# Editing a nanobody against an RNA methyltransferase domain

The nanobody covers a patch of its target where a short helix runs into a loop, with the end of another helix alongside. This surface offers side chains to lean against and exposed backbone for hydrogen bonding. The target is an RNA 2-O ribose methyltransferase substrate binding domain-containing protein.

Target sequence: MSNLKNDLPSHSDASCLFEGMTSINAIIHAIESGTNDRQILRIFFDRDKTTSKSRELAFLRKESEKLGFHIEFTNSTVIDKITTGTTHGGIVAECTQRAYPVLDATFVRQDGFYVFLDGIEDPYNFGYVLRSLYAAGVDGVVLSERNWMSAAGTVARASAGTSELLSVCIADPASVPGVFRQCGYKILAAGIRNSVSLYDADMHFPLLMIVGGEKRGISAKLLSQADEIVRIDYGRVFRGSLSAASAATVLAFEALRKNRNT

Starting nanobody: QLQLVESGGGLVQPGGSLRLSCEASGFTVSDHPMYWYRQAPGKQRELVAFILPKGKATYADSVKGRFTISRDNAKNTVYLQMNSLRPEDTAIYYCVTKEDLPTPQILYWGKGTPVTVSS

Predicted starting complex, target first:
């Protein structure tokens, strides 16, 4: 019995497995636009779904000729072994690792909107933030090296594939404000002490927004390098705080709102 | 279609000067950010200097005060004036630009011009 291979990816390869057509379609578009350097090695396709997923199969066959990947027909037992989600639809992509450039001035467009996410480590929260940032029109995201790199498939599902459509770079947090200031950017950081209300903040592009994670927050040194610290005013007395994902979403859409007519 | 051709590299003694030129075709240098990178043998590429369309120039700390980036819009050329050269400035120097699109930032590289600083 000649099979292509019996070397199945494991859960340890989660950074290279993408479940379902939403994530896979995003990766294909990102490869074709040059946003993402991944290559698709193969697609696992549930043979029992070739009729119900015939449009998806036709699309994948067309893309396989352009991009050179292999479609491997298999069964639901194999697919269930290599997936962690329930919405894969019998389709899983195995990809190469994505390279993330180190931040320098060439990453930054002239009149753009960038977000530095410092310390968001839960892959579901990270994916939700990235989805919101993509929808708000963010040009790119700056990250520090963290464990999110090992969970790219989970992040892609949580972000509806948008994590693979975003331009992403890696930076030492201490270097980030300097690079963006060199590019002529206004730098805002989310915070409370010595802050201005979101409603009053000048958020015109070009803009870098710094948002910290709930565990580590934004260091005092990093906050001191921001031009302003921006707070979200609540509609009542509230001793807690919004999640980092919610705060980033509110800030990004207010930035969008303030720049819509420019 | 964007093309960048560097020139002006060579062998120079420590303390000497060189002026690198980058002649652009297919675009107008004043409409694009223009960058100088260098790469010494066995090292990662280093962004040395850049000039934004509006004219703001920025320098790496290692060259600040010694190097000057400028452009001549009539000749569609960018320069890197390198003074007080040191052996650690030995590298291949690359002229770089990009199109500033809302999608991926695609970089266009020159072929490079070698600079050697040694006695």
């Amino acid at each position: 019995m000649s099979n292509l291979k019996n070397d199945l990816p494991s859960h340890s390869d989660a950074s290279c497995l993408f479940e379902g057509m939403t994530s896979i379609n995003a990766i294909i578009h990102a490869i074709e636009s040059g946003t993402n350097d991944r290559q698709i090695l193969r697609i696992f396709f549930d043979r029992d779904k070739t009729t119900s997923k015939s449009r998806e199969l036709a699309f994948l066959r067309k893309e396989s000729e352009k991009l050179g990947f292999h479609i491997e027909f298999t069964n639901s037992t194999v697919i269930d072994k290599i997936t962690t989600g329930t919405t894969h639809g019998g389709i899983v992509a195995e990809c190469t690792q994505r390279a993330y450039p180190v931040l320098d001035a060439t990453f930054v467009r002239q009149d753009g909107f960038y977000v530095f996410l410092d310390g968001i480590e839960d892959p579901y929260n990270f994916g939700y933030v990235l989805r919101s940032l993509y929808a708000a029109g963010v040009d790119g995201v700056v990250l520090s090296e963290r464990n999110w790199m090992s969970a790219a498939g989970t992040v892609a599902r949580a972000s509806a594939g948008t994590s693979e459509l975003l331009s992403v770079c890696i930076a030492d947090p201490a270097s980030v404000p300097g690079v963006f200031r060199q590019c002529g950017y206004k730098i805002l950081a989310a915070g409370i002490r010595n802050s201005v209300s979101l409603y009053d903040a000048d958020m015109h592009f070009p803009l870098l927004m710094i948002v910290g994670g709930e565990k580590r927050g934004i260091s005092a040194k990093l906050l001191s390098q921001a031009d302003e610290i921006v707070r979200i005013d609540y509609g009542r007395v509230f001793r807690g705080s919004l999640s980092a994902a919610s705060a980033a979403t509110v800030l990004a859409f207010e930035a969008l709102r303030k720049n819509r007519n420019t | 279609q964007l093309q960048l051709v560097e020139s002006g590299g060579g062998l120079v003694q420590p303390g000497g000067s060189l002026r690198l030129s980058c002649e652009a075709s297919g675009f107008t240098v004043s409409d694009h950010p223009m960058y100088w990178y260098r790469q010494a043998p066995g090292k990662q590429r280093e962004l040395v200097a850049f000039i934004l369309p509006k004219g703001k120039a920025t320098y790496a700390d290692s060259v600040k005060g010694r190097f000057t980036i400028s452009r001549d819009n009539a000749k569609n050329t960018v320069y890197l004036q390198m003074n007080s050269l040191r052996p650690e400035d030995t590298a291949i120097y690359y002229c770089v630009t990009k199109e500033d699109l809302p999608t991926p930032q695609i970089l266009y590289w020159g072929k490079g011009t070698p600079v050697t600083v040694s006695s």

Every structure and outcome here is computed, with no measurement behind it. Numbering runs sequentially along each chain, following no antibody scheme. All edits are in the binder, whose recognition loops are CDR1, CDR2 and CDR3. Each mutant is made from the incumbent, the best design so far, and compared with it.

## Tyr35 to Asn, Pro53 to Thr

Q: Would swapping the starting design for a mutant with Tyr35 to Asn and Pro53 to Thr improve binding?

A: No, a large setback is predicted. In the starting design, Tyr35 of CDR1 rests on target Ala105 and Thr106, and Pro53 of CDR2 meets target Gln110. The mutant cannot be placed reliably. Losing the aromatic ring may remove important support, but the edits cannot be judged separately.

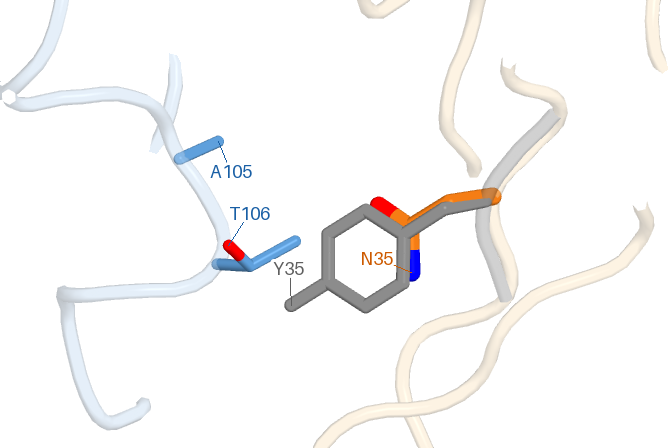
Tyr35 to Asn, laid onto the earlier pose, with the old side chain gray, the new one orange, and target Ala105 and Thr106 blue. Throughout, dashed lines are the polar contacts of just the one model drawn; some don't hold up in repeat predictions, and the text doesn't count them.

## Thr58 to Val, Pro102 to Gly

Q: Could Thr58 to Val with Pro102 to Gly boost binding?

A: Yes, a boost is predicted, and both edits carry forward. In CDR2, Val58 trades a hydroxyl for a methyl and still lies against target Gln182. In CDR3, Gly102 only grazes target Arg109, but binder Gln105 now meets that arginine and hydrogen-bonds to the backbone of target Phe107. Binder Lys56 gains a bond to the backbone of target Gln182, while binder Asp100 leaves target Gln110. Glycine's flexibility may let the loop resettle, though either edit could be responsible.

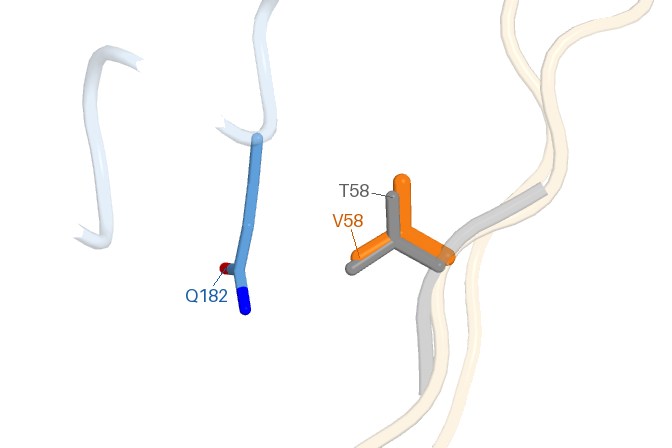
Thr58 to Val beside target Gln182.

## Pro33 to Asn, Pro53 to Val, Thr103 to Leu, Pro104 to Ala

Q: What is the expected outcome of combining Pro33 to Asn, Pro53 to Val, Thr103 to Leu and Pro104 to Ala?

A: Improved binding is expected, and this mutant becomes the incumbent. Where Thr103 only brushes the target, Leu103 settles against target Tyr134 and Asp139. Asn33 makes faint contact, Val53 stays on target Gln110, and Ala104 keeps target Gly34 but loses Ser33. The backbone of binder Gly102 also gains a hydrogen bond to target Arg109. Leucine's longer nonpolar reach is a plausible contributor, although it is not tested alone.

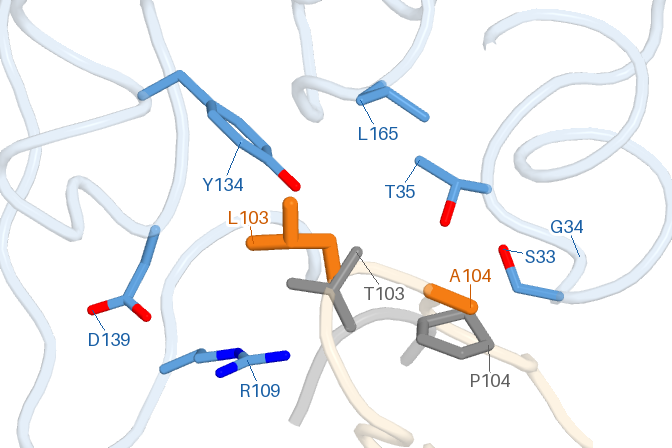
Thr103 to Leu and Pro104 to Ala near target Ser33, Gly34, Thr35, Tyr134 and Asp139.

## Val53 to Ser, Leu107 to Val

Q: Does Val53 to Ser with Leu107 to Val weaken or strengthen the grip?

A: It greatly weakens the modelled grip. Ser53 scarcely reaches target Gln110, and Val107 loses leucine's light touch on target Thr106. Binder Asn33 engages target Gln110 more closely, but that apparently cannot offset the packing lost here and elsewhere in CDR3.

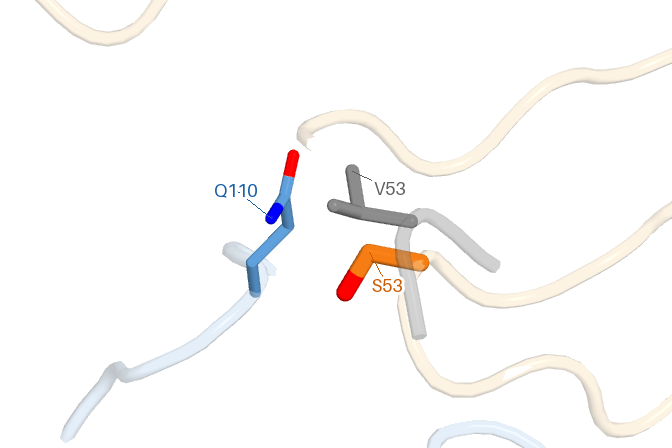
Val53 to Ser beside target Gln110.

## Lys98 to Gln

Q: If the budget covers only mutants that improve binding, does Lys98 to Gln qualify?

A: It doesn't; predicted binding falls sharply. Lys98 in CDR3 lies against target Thr106 and hydrogen-bonds to the backbone of target Thr106 and Val108. Glutamine keeps only the Val108 bond. A long, positively charged side chain probably suits the backbone carbonyls at this helix end better than a neutral amide does.

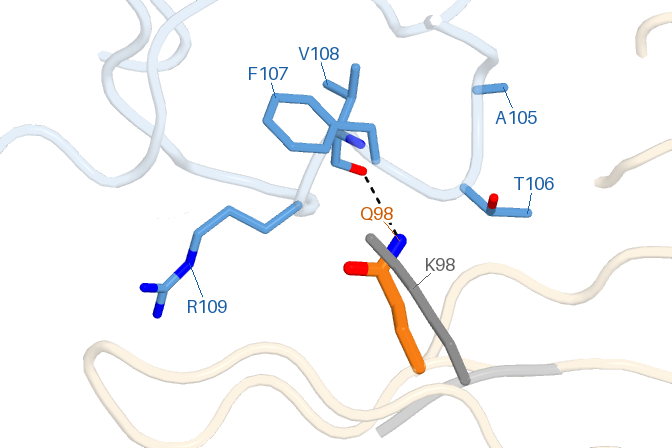
Lys98 to Gln along target Ala105 through Arg109.

## Leu52 to Thr, Lys98 to Leu, Gly102 to Asp, Leu103 to Gln

Q: Would a mutant with Leu52 to Thr, Lys98 to Leu, Gly102 to Asp and Leu103 to Gln improve on the incumbent?

A: No, it is a major predicted setback. The binder adopts a different pose, with Leu98 on target His70 and the Asp102 backbone bonded to target Arg61. Binder position 52 leaves target Cys183, and position 103 leaves target Tyr134 and Asp139. Leucine cannot make lysine's hydrogen bonds, which may be one of several causes.

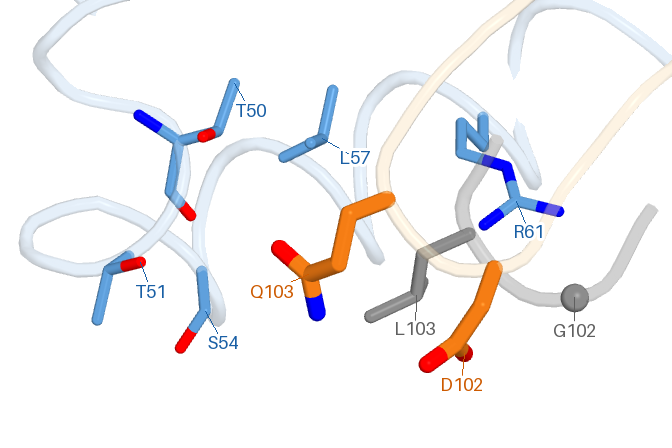
Leu103 to Gln and Gly102 to Asp near target Thr50, Leu57 and Arg61, with the old binder laid onto the new pose.

## Asn33 to Ile, Val53 to Phe

Q: Could Asn33 to Ile with Val53 to Phe tighten binding?

A: No, computed binding is much reduced. Both new side chains press on target Gln110, and the Phe53 backbone bonds to it. However, hydrogen bonds disappear between binder Tyr37 and target Thr106, and between binder Lys56 and the backbone of target Arg181. The added bulk may shift the binder out of its seat.

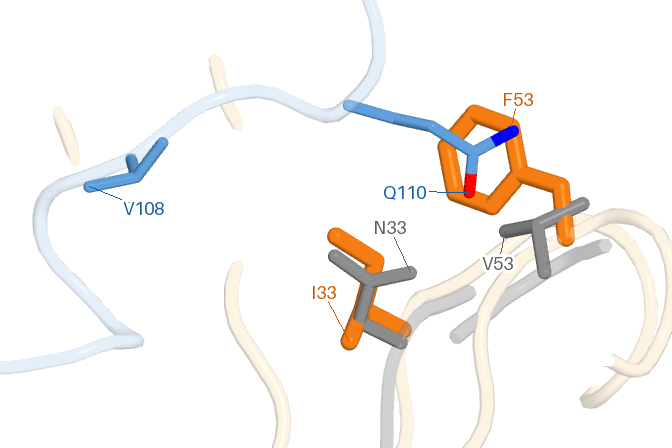
Val53 to Phe and Asn33 to Ile near target Val108 and Gln110.

## Asp100 to Phe

Q: What should we expect from Asp100 to Phe?

A: Diminished binding is predicted. Asp100 in CDR3 forms a salt bridge with target Arg109, whereas phenylalanine can only lie against it. Binder Lys98 also loses its bond to the backbone of target Val108. A small acidic group seems to suit this spot better than a bulky ring.

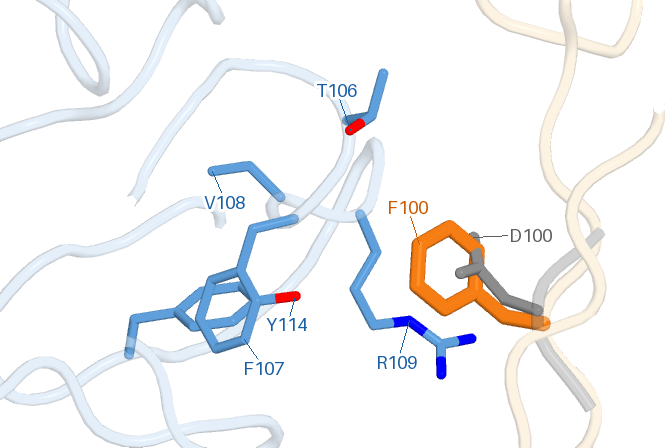
Asp100 to Phe near target Thr106 through Arg109 and Tyr114.

## Tyr35 to Phe, Lys98 to Asp, Leu101 to Ile, Gly102 to Leu

Q: Do Tyr35 to Phe, Lys98 to Asp, Leu101 to Ile and Gly102 to Leu together loosen or tighten the hold?

A: They loosen the predicted hold severely, and no dependable pose emerges. Aspartate would put negative charge where Lys98 donates hydrogen bonds to the target backbone. Leucine might also disturb the backbone bond from binder Gly102 to target Arg109. Neither explanation is isolated here.

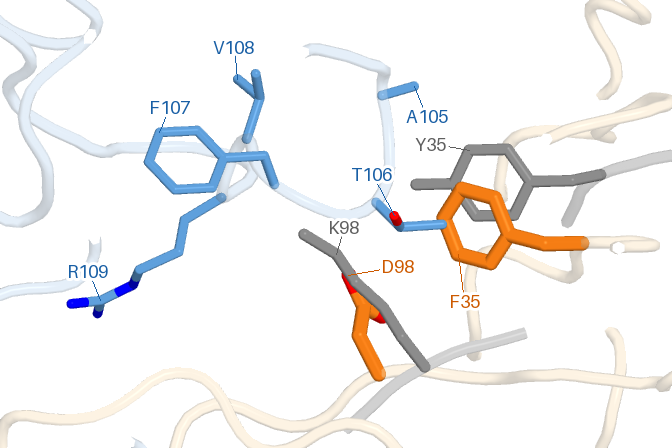
Lys98 to Asp and Tyr35 to Phe along target Ala105 through Arg109.

## Thr28 to Ser

Q: Does Thr28 to Ser earn a place in a budget reserved for improvements?

A: It doesn't; predicted binding is about flat, and the incumbent stays. Neither residue at this CDR1 position keeps contact with the target, so removing a methyl probably matters little.

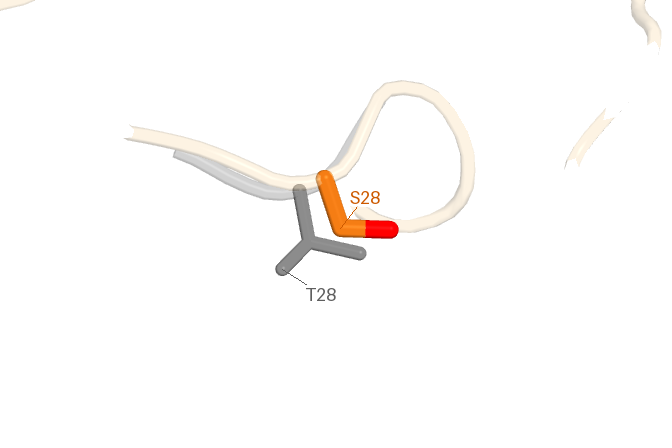
Thr28 to Ser, with no target residue close enough to draw.

## Gln105 to Arg

Q: Would replacing the incumbent with the Gln105 to Arg mutant be an improvement?

A: Yes, an improvement is predicted, and the edit is kept. Both side chains reach from CDR3 to lie against target Phe107, but arginine hydrogen-bonds to target Thr106 instead of the Phe107 backbone. Binder Tyr37 loses its own bond to Thr106. Positive charge near the helix end may help, though this exchange of bonds does not itself explain the gain.

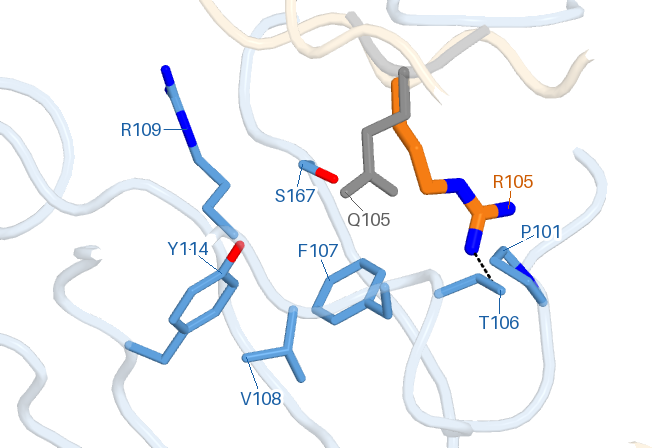
Gln105 to Arg near target Pro101, Thr106, Phe107 and Arg109.

## Leu107 to Arg

Q: Could Leu107 to Arg raise affinity?

A: No, predicted affinity drops steeply. Arg107 keeps leucine's contact with target Thr106 and adds a hydrogen bond, but binder Arg105 loses its bond to that residue. Binder Lys56 also loses its bond to the backbone of target Gln182. The neighbouring arginines may repel each other or compete for one partner.

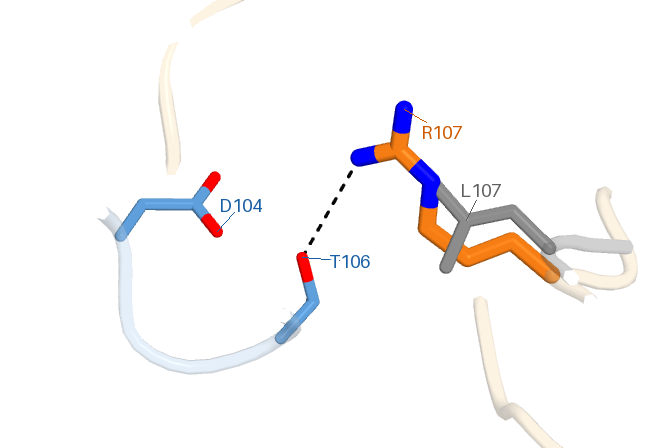
Leu107 to Arg beside target Asp104 and Thr106.

## Tyr35 to Asn, Phe50 to Ile, Val58 to Gln, Arg105 to Gln

Q: What is the likely outcome of Tyr35 to Asn, Phe50 to Ile, Val58 to Gln and Arg105 to Gln?

A: Greatly diminished binding is expected, and the mutant finds no convincing placement. It removes the aromatic rings covering target Ala105, changes the partner of target Gln182 and undoes the favorable arginine. Each loss could contribute.

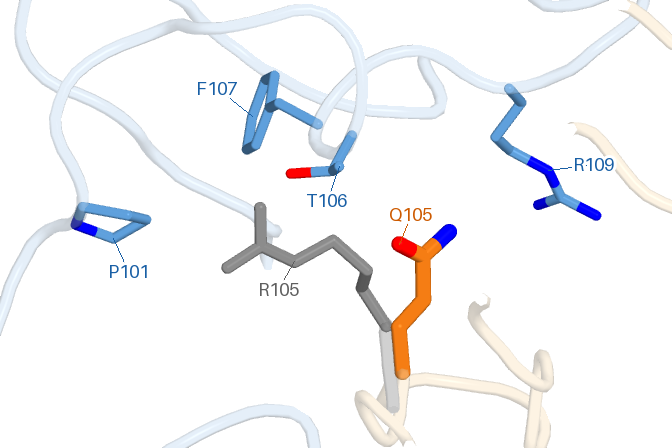
Arg105 to Gln, laid onto the earlier pose, near target Pro101, Thr106, Phe107 and Arg109.

## Asp100 to Phe alongside Arg105

Q: With Arg105 in the binder, does Asp100 to Phe weaken or strengthen the grip?

A: It again weakens the computed grip. The ring touches target Val108 as well as Arg109, but binder Arg105 slips off target Phe107. This incumbent's Asp100 shows no salt bridge, so disturbance of neighbouring CDR3 contacts may explain both results better than charge alone.

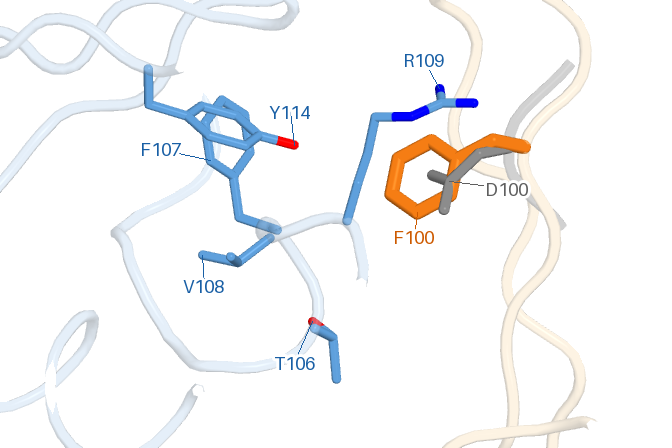
Asp100 to Phe with target Thr106 through Arg109 and Tyr114.

## Leu52 to Gln, Val58 to Tyr, Asp100 to Asn, Arg105 to Pro

Q: If only gains are worth funding, does the mutant with Leu52 to Gln, Val58 to Tyr, Asp100 to Asn and Arg105 to Pro qualify?

A: It doesn't; predicted binding plunges, leaving no trustworthy pose. The edits replace partners of target Cys183, Gln182, Arg109 and Thr106 all at once. Proline cannot supply arginine's hydrogen bond and may distort CDR3, but its share of the loss is unknown.

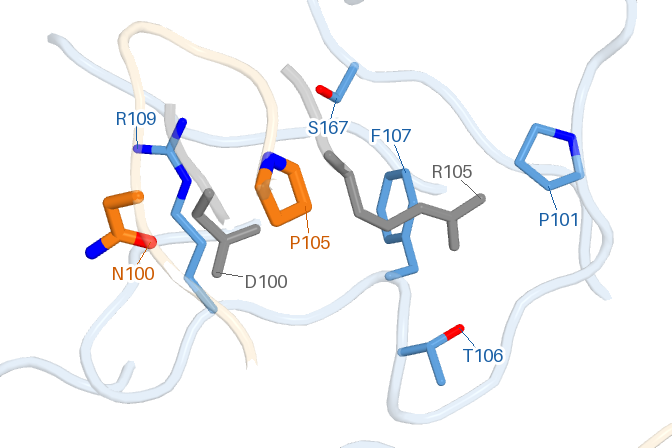
Arg105 to Pro and Asp100 to Asn near target Thr106, Phe107 and Arg109.

## What this target wants from a binder

The best design is the Gln105 to Arg mutant, which also inherits Asn33, Val53, Val58, Gly102, Leu103 and Ala104. It is predicted to bind far better than the start, with a confidently modelled interface.

Final sequence: QLQLVESGGGLVQPGGSLRLSCEASGFTVSDHNMYWYRQAPGKQRELVAFILVKGKAVYADSVKGRFTISRDNAKNTVYLQMNSLRPEDTAIYYCVTKEDLGLARILYWGKGTPVTVSS

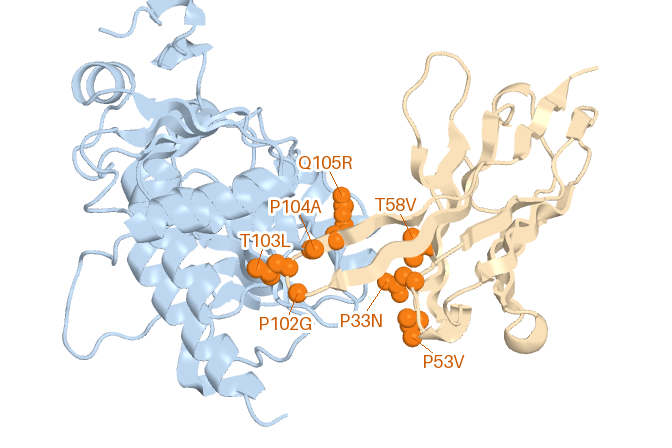
The whole final complex, with the target pale blue, the binder pale orange and side chains that differ from the start as orange spheres.

The predictions favor a binder built around the target stretch from Asp104 to Gln110. Single edits give the clearest lessons: long, positive hydrogen-bond donors at binder positions 98 and 105 (lysine and arginine, each preferred over glutamine), aspartate over phenylalanine at 100, and leucine over arginine at 107.

Combined edits suggest, less firmly, keeping aromatic Tyr35 and Phe50 over target Ala105, Leu52 on target Cys183, and compact valines at 53 and 58 against target Gln110 and Gln182. They also support a flexible Gly102 and a Leu103 that reaches target Tyr134. Binder Tyr37, Leu47 and Lys56 add contacts but are untested.

The predictions disfavor mutants that strip those aromatic rings, replace Lys98, or put polar or bulky side chains at binder position 53. They also warn against judging an edit by its new contacts alone, since a local gain can come with losses elsewhere in the interface.